The target is Ribonuclease P protein component 4.

Its sequence is: MSIFCALRNVRRERKRIALQRIHHLFKQAERRAYENRLDLATRYVVLARKLAMRYLVRMPREYKRRFCKNCYFYLVPGKNCRVRLKKHKVVVTCLNCGEVMRYPYLKEIKERRKNAGKD

Our starting minibinder is: DDQAEYYLMDAIMSSLWPEVQKRIEEAGLMGSIVDIMLEVADKLEDIVAEFFKENKDKDDKELKDAIKENMDELKEKALKLFDEAIKKYQ

Modelled complex:
Amino acid sequence: MSIFCALRNVRRERKRIALQRIHHLFKQAERRAYENRLDLATRYVVLARKLAMRYLVRMPREYKRRFCKNCYFYLVPGKNCRVRLKKHKVVVTCLNCGEVMRYPYLKEIKERRKNAGKD
Amino acid sequence: DDQAEYYLMDAIMSSLWPEVQKRIEEAGLMGSIVDIMLEVADKLEDIVAEFFKENKDKDDKELKDAIKENMDELKEKALKLFDEAIKKYQ
């Protein structure tokens, strides 16, 4: 086994462990949010982000949607953010910093593009 | 058209949002709320598009009347989509 293969295996294992810890941190964040401890929930988000940056792990999409991309507050609709359905997107507005996060639901957009491309 | 579809979807969702938010919160799915919204939005857009397709020959007054007459049914369909999505994520 070359030294390059061994180093790659260690790096891969560290990333796997980091992802596992990120998952657990978001489980704890959700629990604290249920307990109305949004301060603690946000602290878990900050820790998870630090792990992702340290180990060069991409934050899973499902967790990226659970915090403000600007101020990193853990988002709870009706308490610290507003969720609205707009044309072709779900719009989340963070009430702490005013950041607007837009998530397209692409099914309709893809169908319109496919139909427009037909002759 | 897209503008009319947006207004109808917004009216339905605005009416239902307090109840939907409560149900999601009670199910312990606050962390999945955006995912639930995205899934329901795709399906609701299909329902609304079909409504406008079925009413394409109506003038503006007739269309407004049709929307008013069908609003409760459209809201019920949307709420069912949310219940189905909540069950899926549990």

All structures and binding effects here are model predictions, and experiments might show something different.

We begin by mutating the binder's Met37 to Tyr and Ala41 to Ile, both in helix 2. The predicted grip on the target loosens. Neither version can be placed reliably on the target, so contacts cannot tell us why. The starting design remains the running best.

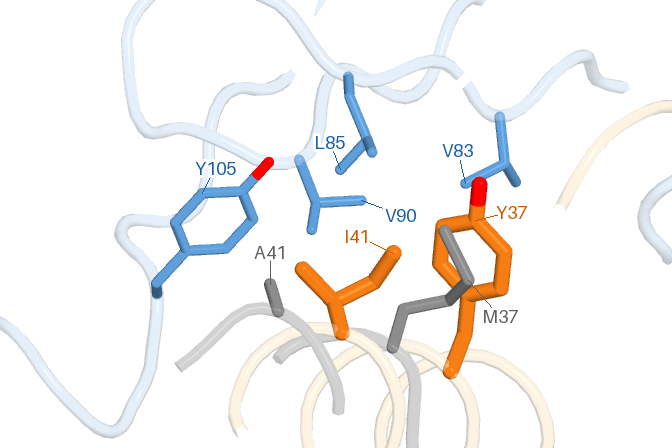
Met37 to Tyr and Ala41 to Ile, with old side chains gray, new ones orange, and the target's Val83, Leu85, Val90 and Tyr105 blue. Dashes in these pictures mark polar contacts in a single prediction; the text counts only contacts that most of the models share.

Next we take Val34 to Phe in the same helix. From what the model says, this likely has little effect on binding. The binder's position is uncertain with or without the aromatic ring, and we keep valine.

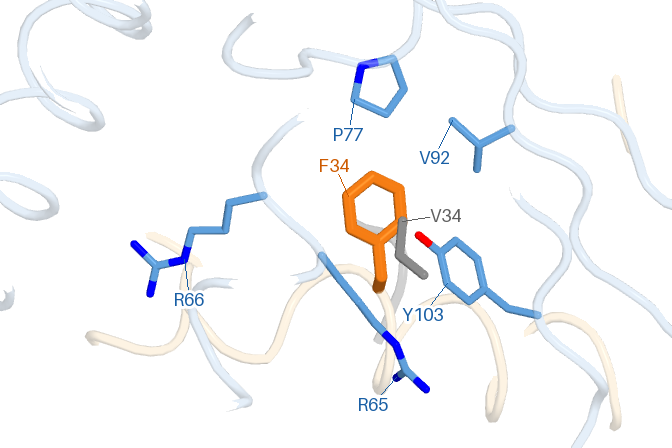
Val34 to Phe, with the target's Arg65, Arg66, Val92 and Tyr103.

If we mutate Met9 to Trp in helix 1 and Asp42 to Tyr in helix 2, the running best is expected to remain the stronger binder. Again there is no dependable complex to explain the loss, and we drop both mutations.

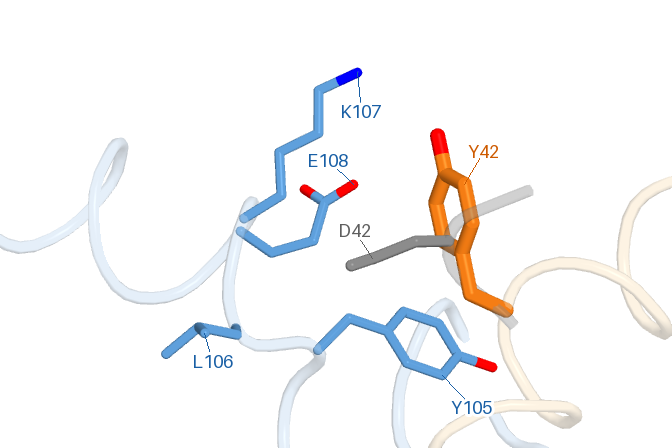
Asp42 to Tyr, beside the target stretch from Tyr105 to Glu108.

For Gly31 to Met with Asp42 to Asn, both in helix 2, predicted affinity improves. We now have a credible complex. Met31 lies against the target's Glu30, Arg66 and Tyr74, and its backbone hydrogen-bonds to that arginine, while Asn42 only grazes target Tyr105. Methionine offers packing surface that glycine lacks, which may help, but we cannot divide the credit. This design becomes the running best.

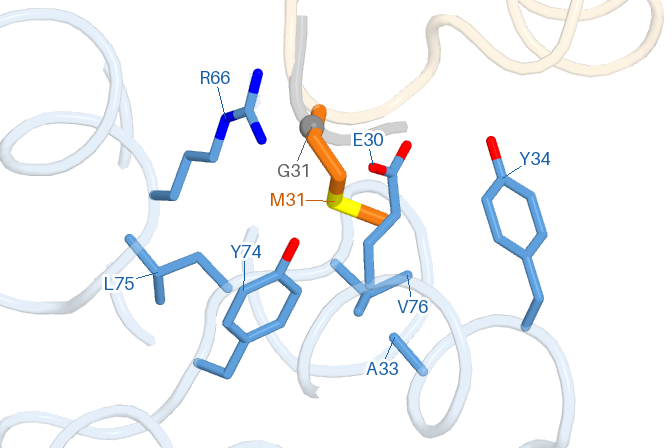
Gly31 to Met, among the target's Glu30, Tyr34, Arg66 and Tyr74.

With Val34 to Trp, interaction with the target is predicted to be less favourable. Valine sits against target Val90 and Tyr103, whereas tryptophan leaves the model unsure where the binder goes. The double ring is probably too large for that space, so valine stays.

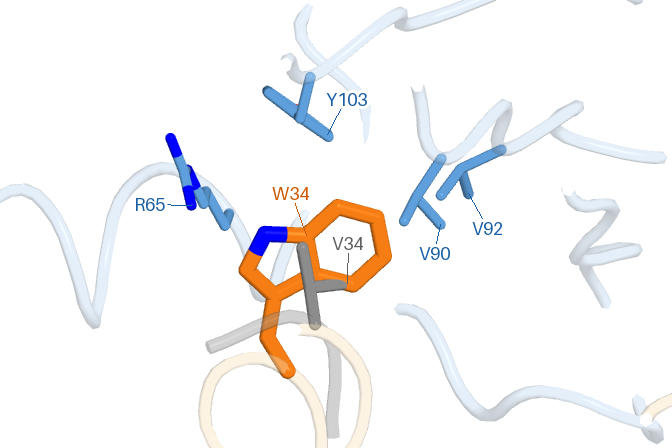
Val34 to Trp, with the target's Arg65, Val90, Val92 and Tyr103.

Now consider Leu29 to Val and Leu38 to Phe, in helix 2. The modelled grip weakens. Leu29 only brushes target Tyr34, but Leu38 nestles among target Arg65, Val90, Tyr103 and Tyr105, and the new design has no reliable placement. A rigid ring may crowd that patch, though either mutation could be responsible. We keep neither.

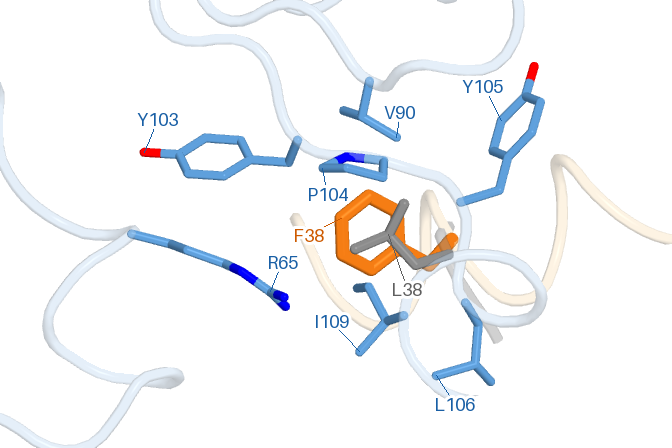
Leu38 to Phe, with the target's Arg65, Val90, Tyr103 and Tyr105.

According to the model, Gly28 to Arg in a loop, with Ile33 to Trp in helix 2, likely leaves binding about the same. Glycine's faint contacts with target Glu30 and Tyr34 give way to an arginine with no lasting partner. Ile33 hardly reaches target Pro77, while tryptophan covers it along with Arg66, Val83 and Val92. The binder shifts, gaining contacts with target Leu85 but losing others with His88, Tyr105 and Tyr74. The gains and losses may cancel, and the running best stands.

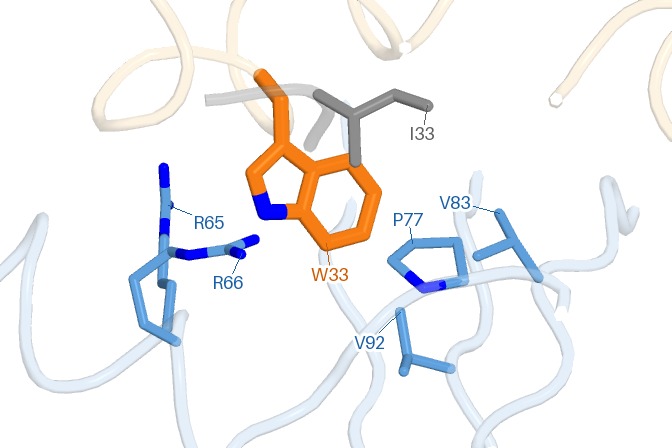
Ile33 to Trp, with the target's Arg66, Pro77, Val83 and Val92.

If we change Asp10 to Met in helix 1, the running best is predicted to bind better than the result. Aspartate hydrogen-bonds to target Tyr105; with methionine, the whole arrangement becomes uncertain. That suggests the polar contact helps locate the helix, and we retain it.

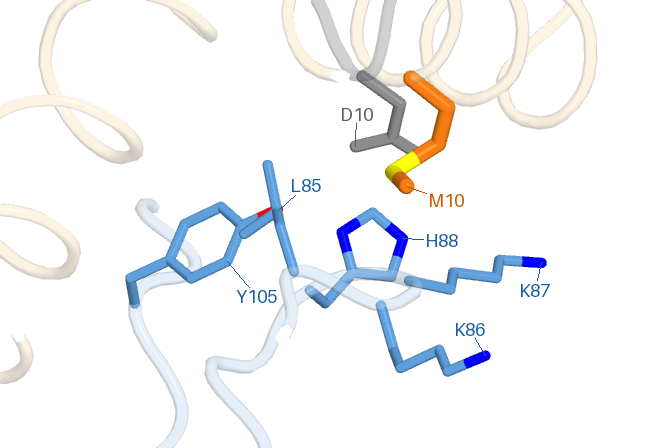
Asp10 to Met, near the target's Lys87, His88 and Tyr105.

For Met13 to Ile in helix 1 and Glu45 to Tyr in helix 2, computed affinity is essentially unaltered. Isoleucine keeps methionine's contact with target Leu85 and adds Tyr105. Tyrosine keeps glutamate's contact with target Ile109 and trades Leu106 for Arg113. Elsewhere, the binder's Ile33 gains packing while its Tyr6, Met9 and Leu38 lose some. It looks like an even exchange, and we do not adopt it.

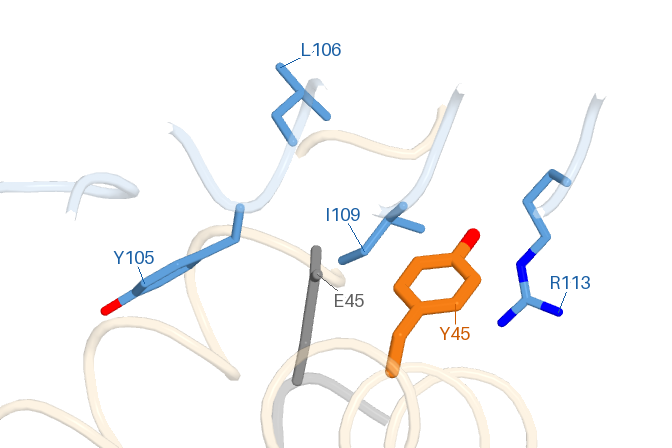
Glu45 to Tyr, with the target's Leu106, Ile109 and Arg113.

Under Leu29 to Tyr and Asn42 to Leu, the modelled interaction is about as favourable as before. Both old residues touch the target only lightly. Tyr29 now meets target Val76 and makes a backbone hydrogen bond to Tyr74, while Leu42 rests against target Tyr105, Lys107 and Lys110. But the binder moves, and its Met31 leaves target Glu30 and Tyr74, perhaps offsetting those gains. We set this pair aside.

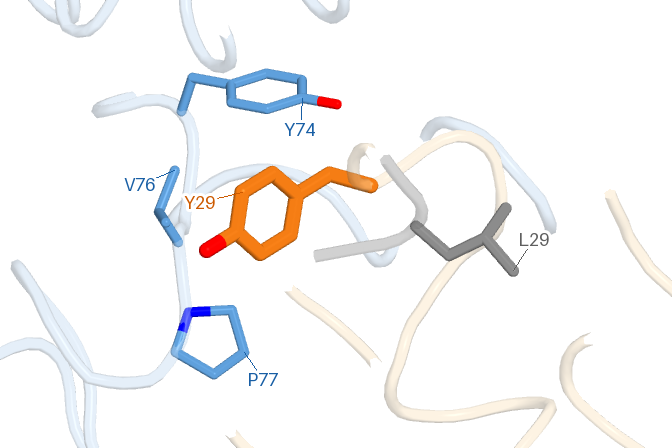
Leu29 to Tyr, with the old binder overlaid on the new pose beside the target's Tyr74, Val76 and Pro77.

Now we take Asp35 to Asn and Leu38 to Ile, both in helix 2. The predicted grip tightens. Aspartate's salt bridge to target Arg65 becomes a hydrogen bond, and asparagine also lies against target Glu62 and bonds to its backbone. A neutral amide may suit a spot between opposite charges. Ile38 keeps only target Arg65 from leucine's partners, and binder Met13 moves from target Leu85 to Tyr105. We cannot separate the mutations' effects, and both enter the running best.

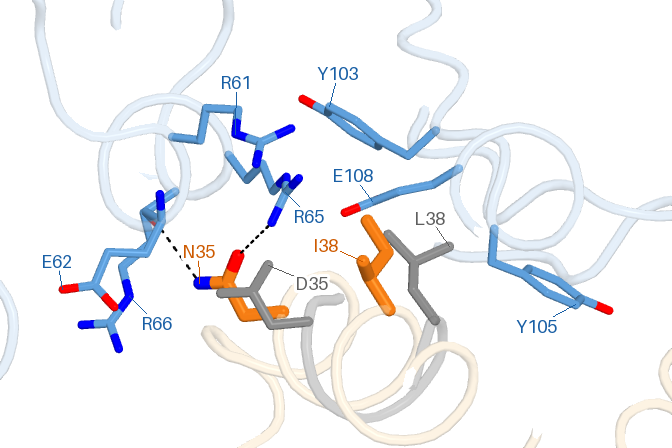
Asp35 to Asn and Leu38 to Ile, with the target's Glu62, Arg65, Tyr103 and Tyr105.

From what the model says, Glu45 to Gln likely enhances binding a great deal. In the running best, glutamate contacts target Ile109. Glutamine instead lies along target Leu106 and Lys107 and hydrogen-bonds to the lysine's backbone. Helix 1 also gains, as the binder's Asp2, Glu5 and Tyr6 engage target Ile109. An amide can donate a hydrogen bond where a carboxylate cannot, which may help seat this target loop against both helices. We carry Gln45 forward.

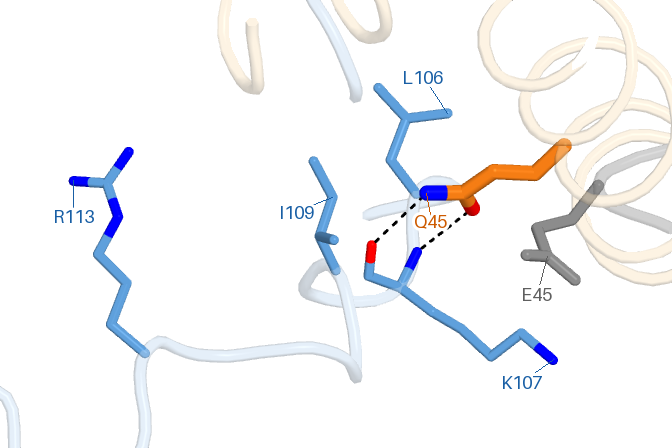
Glu45 to Gln, with the target's Leu106, Lys107, Ile109 and Arg113.

If we make Trp17 to Tyr in helix 1 and Asn42 to Ile in helix 2, the running best is expected to be by far the better binder. Tryptophan spans the target strand at Val83, Arg84 and Leu85, which the smaller tyrosine merely skims. Position 42 gives up target Lys107 for a glancing contact with Ile109, and helix 1 loses its hold on that isoleucine. Either mutation could drive the loss, and we discard both.

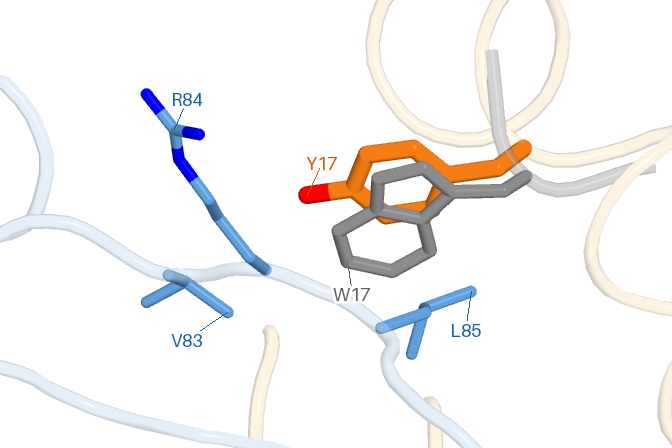
Trp17 to Tyr, beside the target's Val83, Arg84 and Leu85.

For Phe51 to Leu, further along helix 2, predicted affinity is about unchanged. Neither side chain makes persistent contact with the target, which probably explains it. Phenylalanine stays.

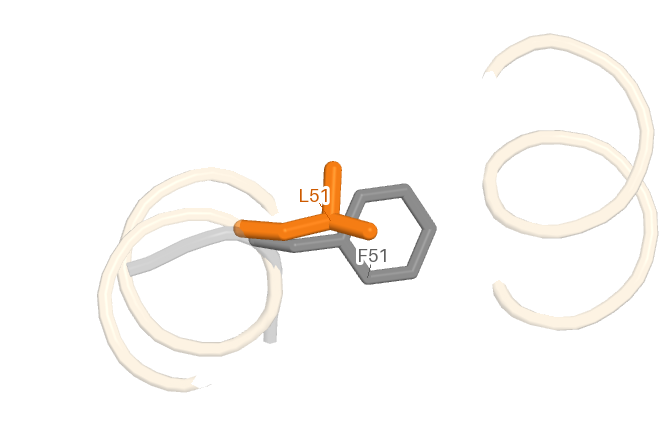
Phe51 to Leu, with no target residue near enough to draw.

With Ser14 to Pro in helix 1, the computed interaction becomes less favourable. Serine lightly touches target Leu85, and proline just reaches both Leu85 and Tyr105. Despite gains elsewhere, including a salt bridge from binder Asp46 to target Lys107, the binder's Asp10 loses hydrogen bonds to the target's His88 backbone and Tyr105. Proline lacks a backbone amide hydrogen and may distort the helix one turn from that aspartate. We keep serine.

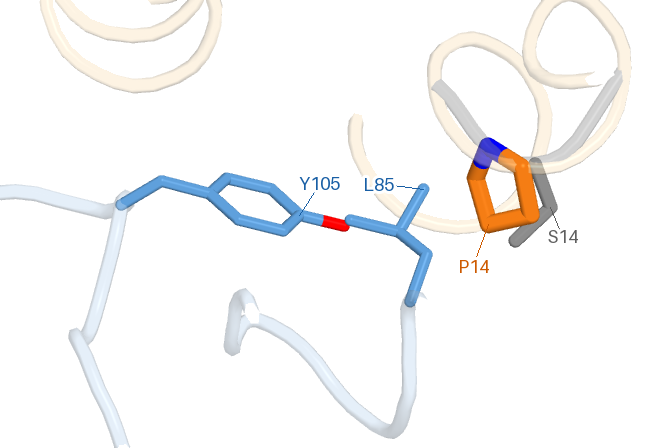
Ser14 to Pro, with the target's Leu85 and Tyr105.

When we mutate Asp10 to Glu, the predicted grip loosens sharply. Aspartate fits against target Lys87 and His88, hydrogen-bonding to the histidine's backbone and side chain and to target Tyr105. Glutamate scarcely touches these residues, and the binder's Ile38, Asn42 and Gln45 lose packing too. The charge is the same, so the extra length probably spoils the geometry. Aspartate stays.

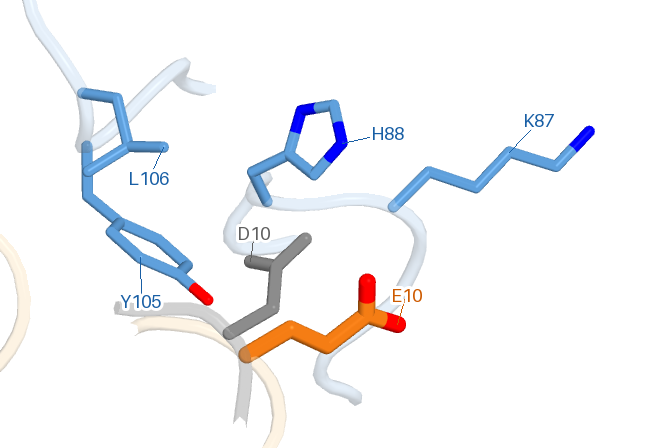
Asp10 to Glu, with the target's Lys87, His88 and Tyr105.

The model suggests that Asp2 to Tyr in helix 1, with Met37 to Phe in helix 2, likely diminishes binding. Tyr2 keeps target Ile109 and adds Arg113, while Phe37 keeps target Leu85 and Val90 and adds Tyr105. Other packing is gained as well, though binder Glu5 loses target Ile109 and binder Ile38 loses target Tyr105. These contacts do not clearly explain the decline, and we take neither mutation.

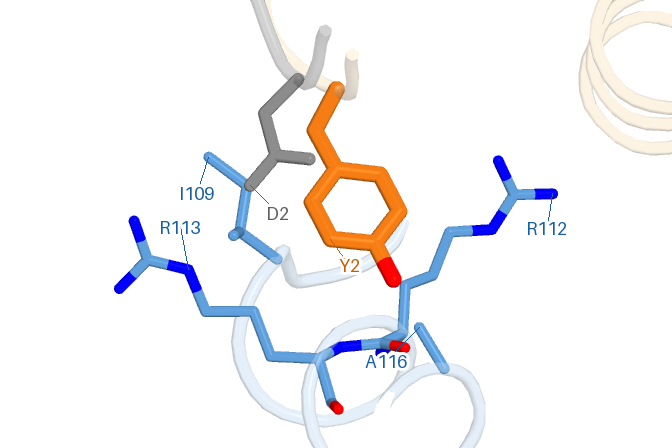
Asp2 to Tyr, with the target's Ile109, Arg112, Arg113 and Ala116.

The best design overall therefore carries Gly31 to Met, Asp35 to Asn, Leu38 to Ile, Asp42 to Asn and Glu45 to Gln, and is predicted to bind far better than the start.

Its sequence is: DDQAEYYLMDAIMSSLWPEVQKRIEEAGLMMSIVNIMIEVANKLQDIVAEFFKENKDKDDKELKDAIKENMDELKEKALKLFDEAIKKYQ

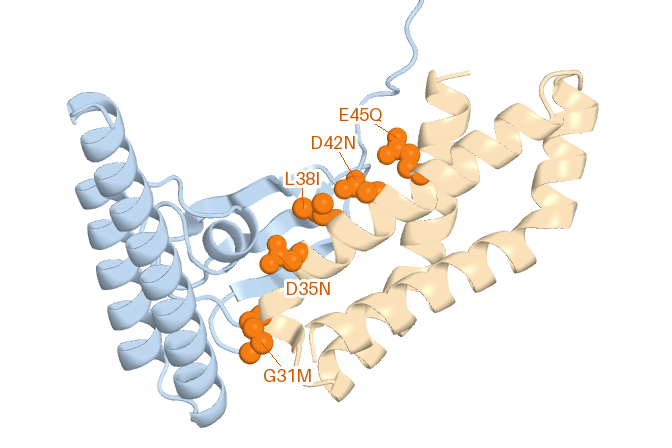
The whole final complex, with the target pale blue, the binder pale orange and the mutated side chains as orange spheres.

So what does this target want? The predictions favour precisely placed polar groups facing its loops. The clearest cases are the binder's short Asp10, at target His88 and Tyr105, and its neutral Gln45, at the backbone of target Lys107. As members of pairs, they also favour Met31 against target Tyr34 and Tyr74, Asn42 against Lys107, and Asn35 and Ile38 around Arg65. Along the target's strands, they favour keeping hydrophobic side chains, with a compact Val34 and probably the broad ring of Trp17.

They argue against lengthening the binder's Asp10, putting proline at position 14, or forcing tryptophan into position 34. More broadly, no design that adds aromatic bulk improves predicted binding, while every design that does improve it includes an acid turned into its amide.